Nanobody design against a DUF3088 domain-containing protein

An aspartate on a helix was the most distinctive residue of the site, meeting several neighbouring residues of one binder loop. The target was a DUF3088 domain-containing protein from Pseudodesulfovibrio, possibly a single domain of it, and the binder was a 124-residue nanobody. Binding was never measured: every structure and outcome here came from computational prediction.

Target sequence: MKDILFLLRGDFTKDTIGPFYCPDCIALEGILSYFPELREKINVVYVDYDQPRKALVDVLGEENQSCPALVLANPAQAGGLGITVKKSQFRSFLDDQKDILHYLHQIHGTSRAAS

Starting nanobody: QVQLQQSGGGLVQAGGSLRLSCAASGRLSSLNVIGWFRQAPGKEREFVGGINFILEETTYADSVRGRFTISRDDAKATVYLQMNSLKPEDTAVYYCATPRDGSLIIREGADYIWGQGTQVTVSS

Predicted complex (target, then binder):
Amino acid sequence: MKDILFLLRGDFTKDTIGPFYCPDCIALEGILSYFPELREKINVVYVDYDQPRKALVDVLGEENQSCPALVLANPAQAGGLGITVKKSQFRSFLDDQKDILHYLHQIHGTSRAAS
Amino acid sequence: QVQLQQSGGGLVQAGGSLRLSCAASGRLSSLNVIGWFRQAPGKEREFVGGINFILEETTYADSVRGRFTISRDDAKATVYLQMNSLKPEDTAVYYCATPRDGSLIIREGADYIWGQGTQVTVSS
Repeated sequence: MKDILFLLRGDFTKDTIGPFYCPDCIALEGILSYFPELREKINVVYVDYDQPRKALVDVLGEENQSCPALVLANPAQAGGLGITVKKSQFRSFLDDQKDILHYLHQIHGTSRAAS
Repeated sequence: QVQLQQSGGGLVQAGGSLRLSCAASGRLSSLNVIGWFRQAPGKEREFVGGINFILEETTYADSVRGRFTISRDDAKATVYLQMNSLKPEDTAVYYCATPRDGSLIIREGADYIWGQGTQVTVSS
């Protein structure tokens, strides 16, 4: 099993207003654009804005539908990285965009953000 | 919307083998799961097996476990159902399907995008 990165699909509407994009997800889209080989190392799953986000619910339960989310195939790899690992449905996951970017840098060799 | 185009099937003697194909109109990586179902004359449609592309798992109904195998060819965007040691009770129309709502799990009563169906007939 590979890590699973859940992202909100493209632009979307909220109550017929829009279009919007997910600001936290856009950084991950940028990394995928710069490091396209990452799509071979992890599974990227897009969900639509409206809840329930069925794919997320199937993996993390109804209480954990935020995007971005990274479901960890090997939670031990997150040890010692100073990031917050959550658990649901017998799965470990990250739901903070900066933690996800840090993990991808450390484990999959992507660049880190300049300060 | 993805389309599922089926092929394969036909008539085979008991103990024989057949391979069914289910070709997706887009890449398999854009789908989460494909399930195989079958419906014998006068019976309700039943789950046969499924392949989850995200969790990288295959599952099988008890009635076919050990005899049927699901595989994939990403270059052809195709999922296969290899059916070995066929029995007359395997005679049915076989369907591949994927959930319309983006679910990762095959559920009874869910709304699916269906392939057109492929007849399999196993003679004794």

Numbering runs sequentially along each chain, without an antibody scheme. That aspartate, target D58, initially formed a salt bridge with R107 of the binder's CDR3 and met L104 and residue 105, an isoleucine, through packing and backbone hydrogen bonds. Binder L104 also lay against target A55, and binder D101 paired with target K54. In CDR2, I54 rested on the target's strand residues I4 and V45 and made a backbone hydrogen bond to N43. Each candidate was built on and compared with the reference, the best design up to that point.

1. Given L104->S, the candidate was expected to fall far short of the reference in binding the target. This CDR3 leucine had packed against target A55 and D58, and with serine no reliable complex emerged. A small polar side chain probably could not replace that nonpolar cover on the helix.

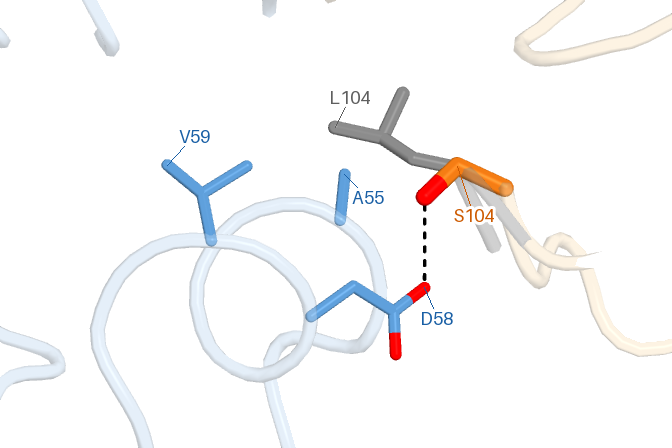
L104->S near target A55, D58 and V59, with the old side chain gray, the new one orange and target residues blue. These views use one predicted model apiece and draw its polar contacts as dashes; the text goes by what most predictions agree on, which may be fewer bonds.

2. Under D101->E, predicted affinity went down. The CDR3 aspartate had leaned on target K54 and formed a salt bridge with it, whereas the glutamate candidate could not be placed with confidence. The charge was the same, so the extra methylene may have fitted poorly.

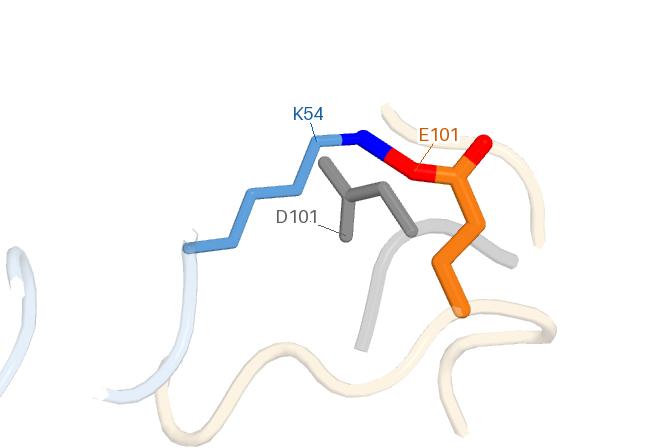
D101->E beside target K54.

3. With I105->L, affinity was predicted to increase. Both CDR3 residues packed against target D58 and hydrogen-bonded to it through the backbone, so the contacts did not explain the gain. Moving the branch away from the backbone may have eased the loop's shape. This candidate became the reference.

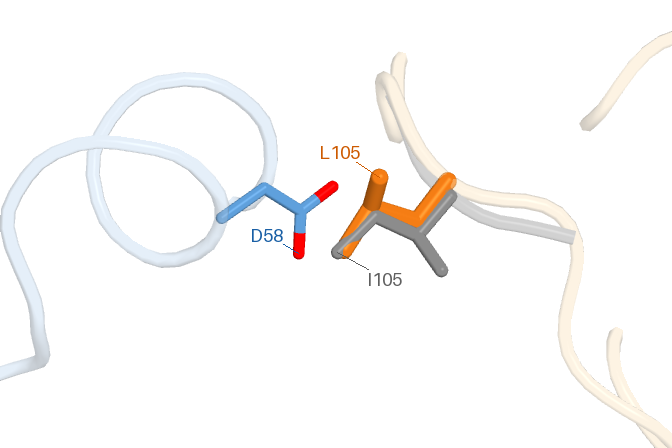
I105->L beside target D58.

4. The L55->G candidate was compared with the reference, and its predicted binding was judged far worse. This CDR2 leucine had only grazed target M1, I4 and R91, yet glycine left no dependable pose. Removing the side chain may have loosened the loop that presented binder I54.

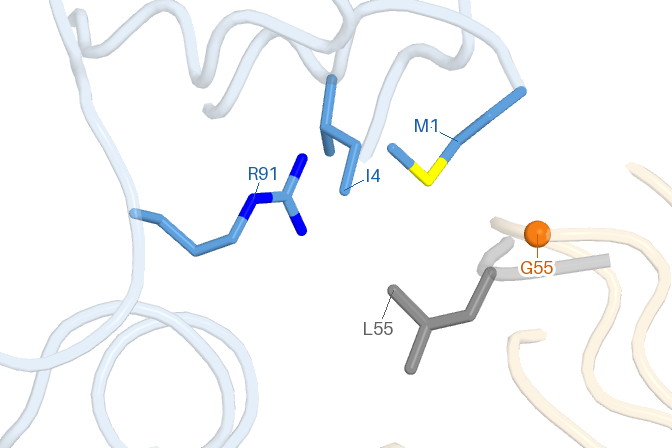
L55->G with target M1, I4 and R91.

5. Modelled binding after L104->F was greatly reduced. Leucine's fit against target A55 and D58 gave way to an uncertain placement of the whole binder. Since serine had also fared badly, the position seemed to need a particular size and shape as well as nonpolar character.

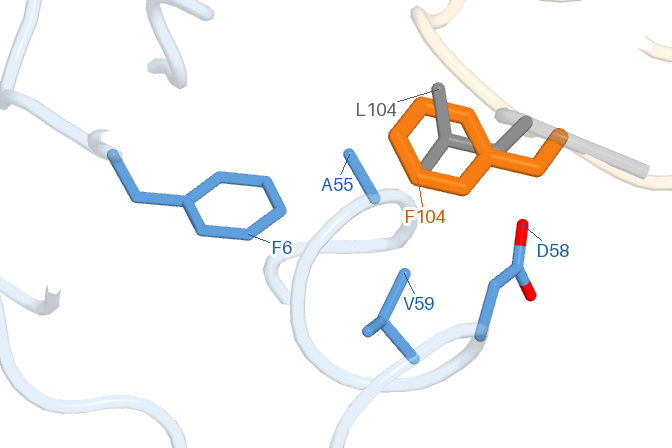
L104->F among target F6, A55, D58 and V59.

6. Given L55->Q/D101->E/G102->E, the candidate was expected to bind far more weakly than the reference. No trustworthy complex formed. Besides altering the CDR2 leucine and the partner of target K54, it put a charged side chain where CDR3 glycine had skimmed target A55. D101->E had already been unfavorable alone, but each change's share was unknown.

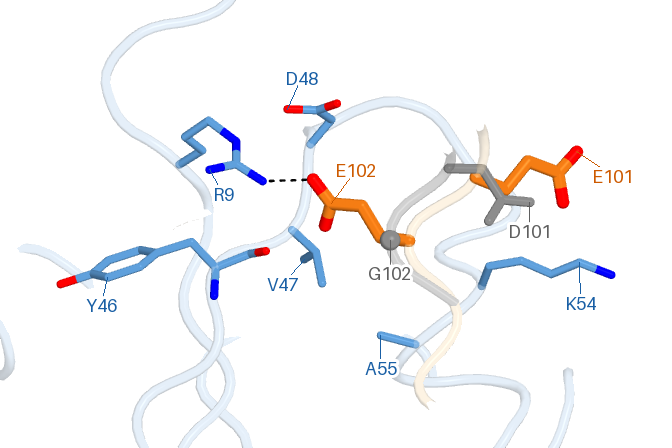
G102->E and D101->E with target R9, Y46, V47, D48, K54 and A55.

7. Under L55->V, computed affinity dropped sharply. Valine kept the position nonpolar but was shorter and branched nearer the backbone, and the pose became unreliable. Leucine's faint contacts with target M1, I4 and R91 hardly explained so large a loss, suggesting a role in shaping CDR2.

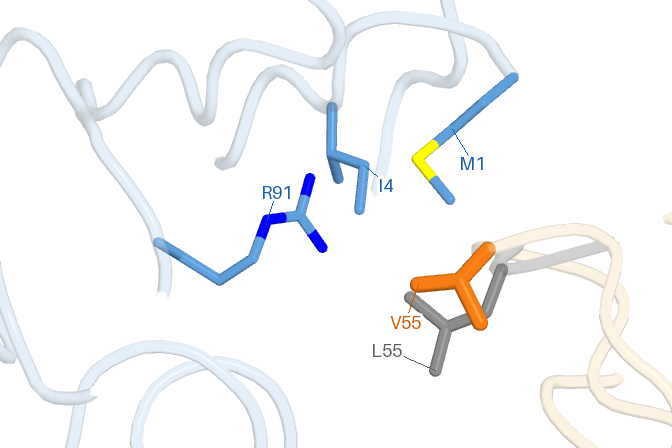
L55->V with target M1, I4 and R91.

8. With D101->P/L104->M/R107->G, affinity was predicted to decrease steeply. These CDR3 changes removed the charged partners of target K54 and D58 and put a more flexible side chain at the position facing A55. Proline and glycine could also have reshaped the loop. No convincing complex remained, and no single cause could be isolated.

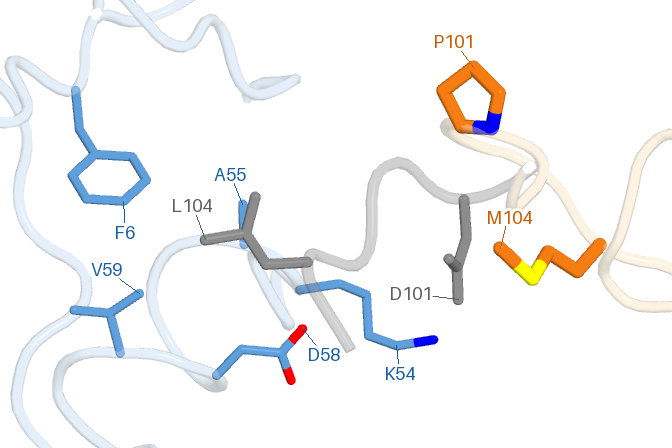
L104->M and D101->P laid onto the earlier design's pose, with target F6, K54, A55, D58 and V59.

9. The I54->V/D101->E/L104->G candidate was judged far worse than the reference in predicted binding. It shortened the side chain on target I4 and V45, lengthened the one at K54 and deleted the one on A55. Thinning both nonpolar contacts together plausibly contributed to the lack of a settled pose.

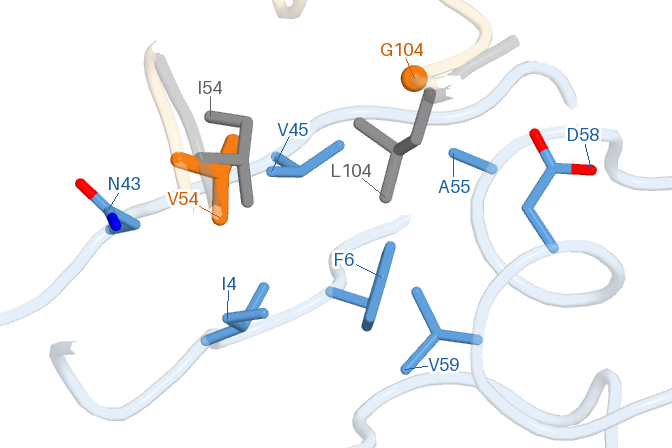
L104->G and I54->V laid onto the earlier design's pose, with target I4, F6, N43, V45, A55, D58 and V59.

10. Predicted binding after E56->T was about unchanged. The CDR2 glutamate had lightly brushed target M1, K2 and N43, while threonine made a hydrogen bond to the backbone of M1. A bond at the chain's end may have been too exposed to add much. The reference kept E56.

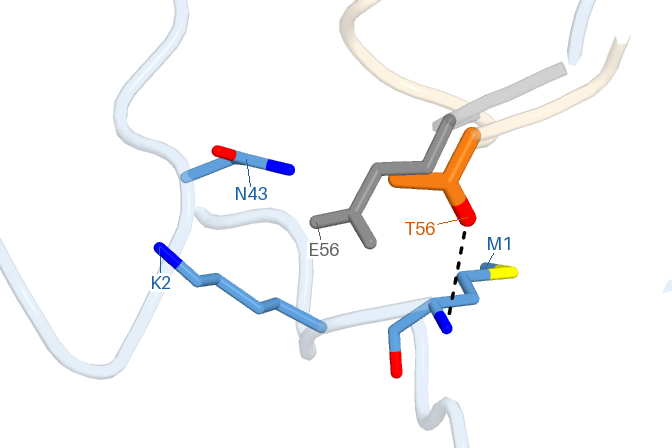
E56->T near target M1, K2 and N43.

11. Given E56->Y/D101->E/R107->H, the candidate was expected to fall well below the reference in binding, and its position on the target was uncertain. Tyrosine added bulk near target M1, glutamate repeated an unfavorable change at K54, and the short, mostly neutral histidine was unlikely to reproduce arginine's salt bridge with D58. Their effects could not be separated.

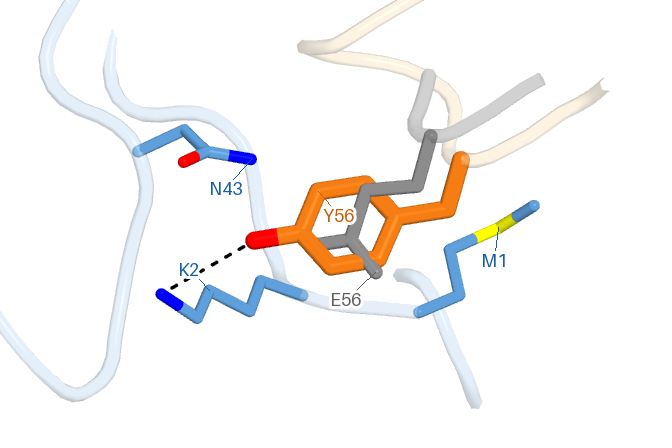
E56->Y near target M1, K2 and N43.

12. Under D101->E/S103->G/L105->V, modelled affinity went down. Binder E101 still lay against target K54, but without the salt bridge. G103 grazed target K54, A55 and D58, and V105 preserved leucine's contacts with D58. Binder L55 and L104 gained packing on target M1 and V59, respectively, yet these added contacts did not yield a better candidate.

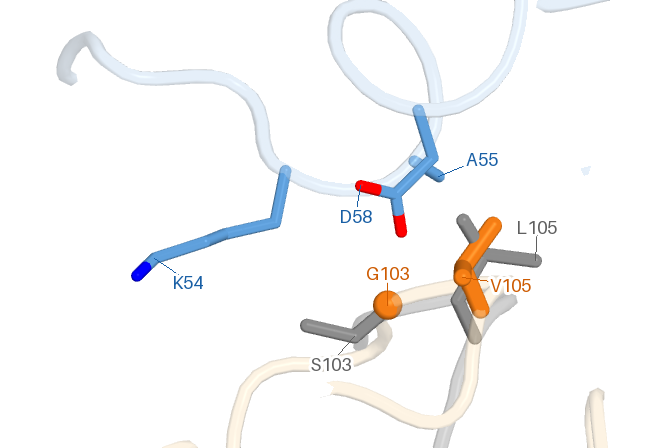
L105->V and S103->G with target K54, A55 and D58.

13. With L55->M/S103->T/R107->N, a large decrease in affinity was predicted. Methionine replaced the sensitive CDR2 leucine, threonine added a branch close to target K54 and D58, and neutral asparagine could form no salt bridge with D58. Any of these might have cost the candidate its well-defined pose.

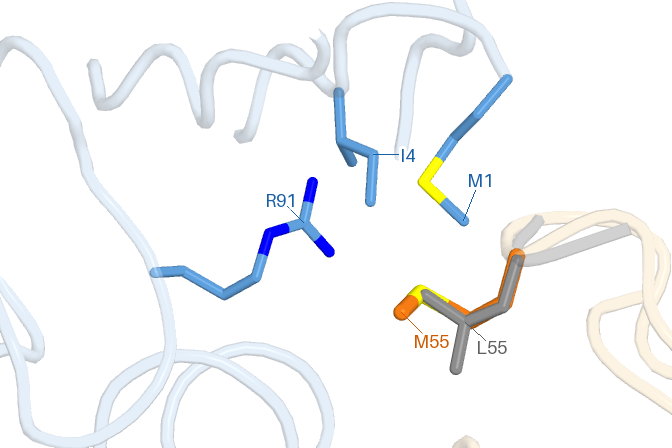
L55->M with target M1, I4 and R91.

14. The S103->G candidate was compared with the reference, and its predicted binding was judged better. Serine had just touched target K54 and D58, and glycine also brushed A55. Binder L104 gained packing on target F6 while losing it on D58, and the salt bridge from binder D101 to target K54 disappeared. Glycine may have let CDR3 settle into a better nonpolar fit. The change was carried forward, and it suggested that candidate 12 had suffered from its other changes.

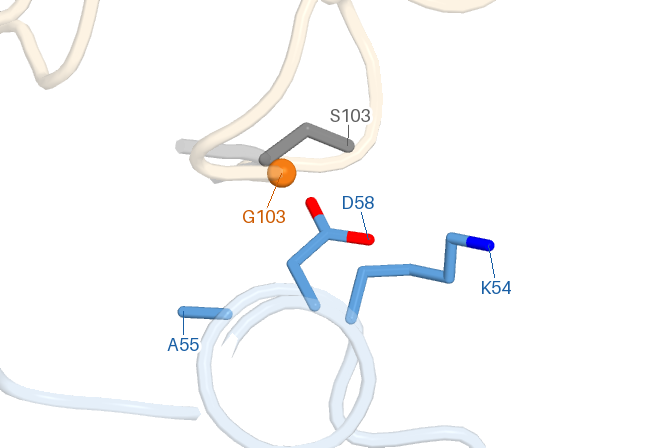
S103->G with target K54, A55 and D58.

15. Computed binding after I54->S/G103->N/R107->K was greatly reduced, with no credible complex. Serine withdrew nonpolar bulk from target I4 and V45, and asparagine filled the space just freed beside the helix. Lysine kept the charge of arginine, which had paired with target D58 while lying near the like-charged K54, but altered its geometry. All three were possible causes.

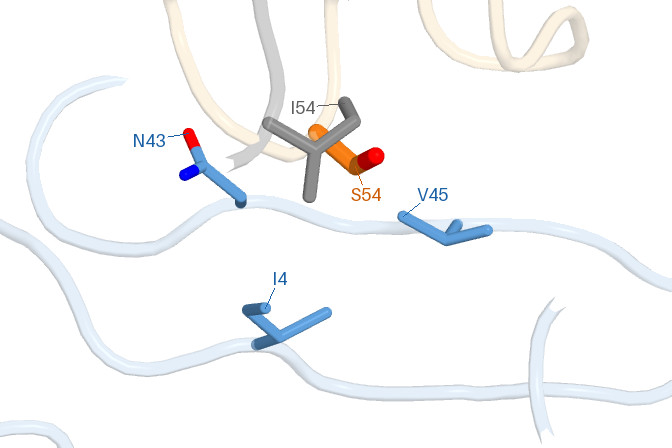
I54->S with target I4, N43 and V45.

16. Given N32->H, the candidate was expected to surpass the reference in binding the target. The CDR1 asparagine had scarcely reached target V45, whereas histidine packed against it. The ring probably offered a broader surface to this nonpolar strand residue. H32 joined the reference.

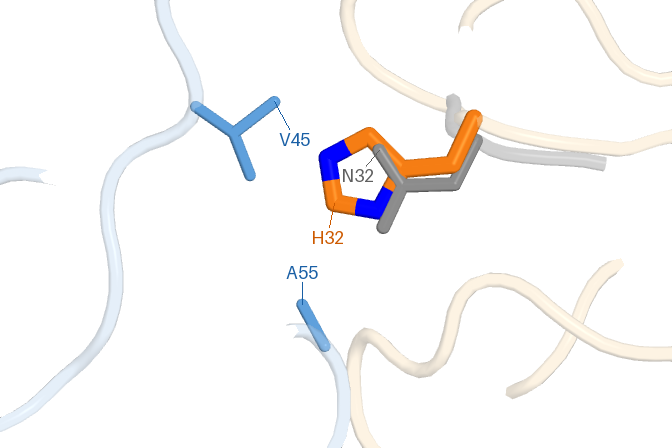
N32->H near target V45 and A55.

17. Under L105->K, predicted affinity went down. Lysine retained the packing and backbone hydrogen bond with target D58 but formed no salt bridge, despite the opposite charges. Neighbouring binder L104 lost its packing on target V59, which may have mattered in this background. The change was not kept.

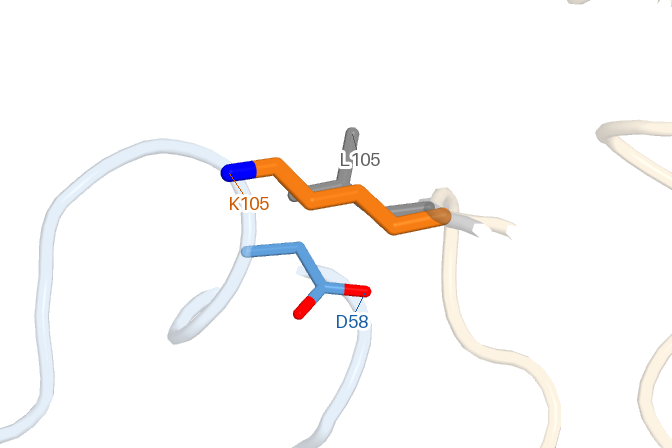
L105->K beside target D58.

18. With S30->P/N52->S/L105->K, affinity was predicted to increase. Neither position 30 in CDR1 nor position 52 in CDR2 touched the target steadily, before or after, and K105 kept leucine's contacts with target D58. Binder R27 gained a salt bridge with target D48, though it also approached the positive R9. Binder I54 lost its hydrogen bond to target N43, and L104 again lost V59. Because lysine alone had been unfavorable, the gain presumably depended on one or both other changes, perhaps by repositioning CDR1. All three were kept.

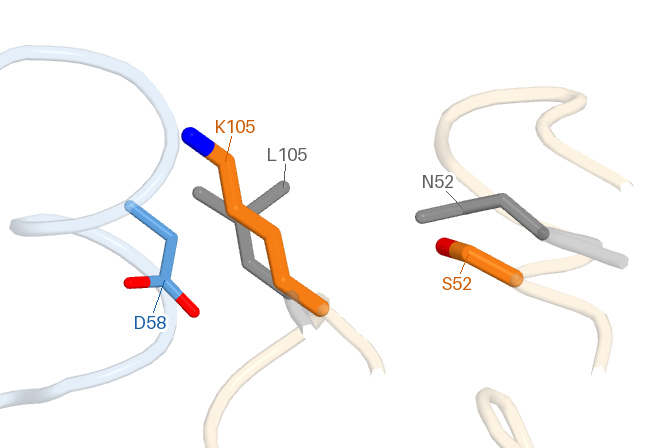
L105->K and N52->S, with target D58.

Candidate 18 was the best overall, with a confidently modelled interface and predicted binding far better than the start's. It carried S30->P/N32->H/N52->S/S103->G/I105->K.

Final nanobody: QVQLQQSGGGLVQAGGSLRLSCAASGRLSPLHVIGWFRQAPGKEREFVGGISFILEETTYADSVRGRFTISRDDAKATVYLQMNSLKPEDTAVYYCATPRDGGLKIREGADYIWGQGTQVTVSS

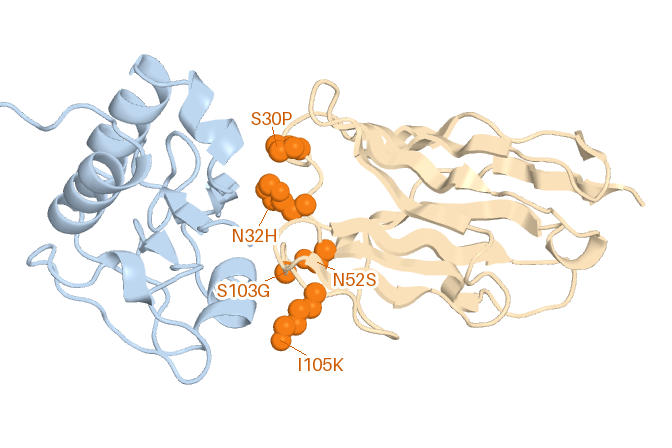
The whole final complex, with the target pale blue, the binder pale orange and side chains that differ from the start as orange spheres.

For this target, the predictions favored a CDR3 fitted closely to the helix: leucine at binder 104 against target F6 and A55, glycine at 103, and aspartate at 101 against target K54, even without a salt bridge. Target D58 was held by backbone hydrogen bonds from binder 104 and 105 and a salt bridge from R107, which was only ever replaced alongside other changes. At 105, leucine outperformed isoleucine, and lysine was favored only together with P30 and S52.

On the strands, the favored designs placed histidine at binder 32 on target V45 and kept isoleucine at 54, also never changed alone, on target I4 and V45, with leucine beside it at 55. Binder R27 added a charge pair with target D48, and position 56 accepted glutamate or threonine. The predictions argued against serine or phenylalanine at 104, glycine or valine at 55, and glutamate at 101.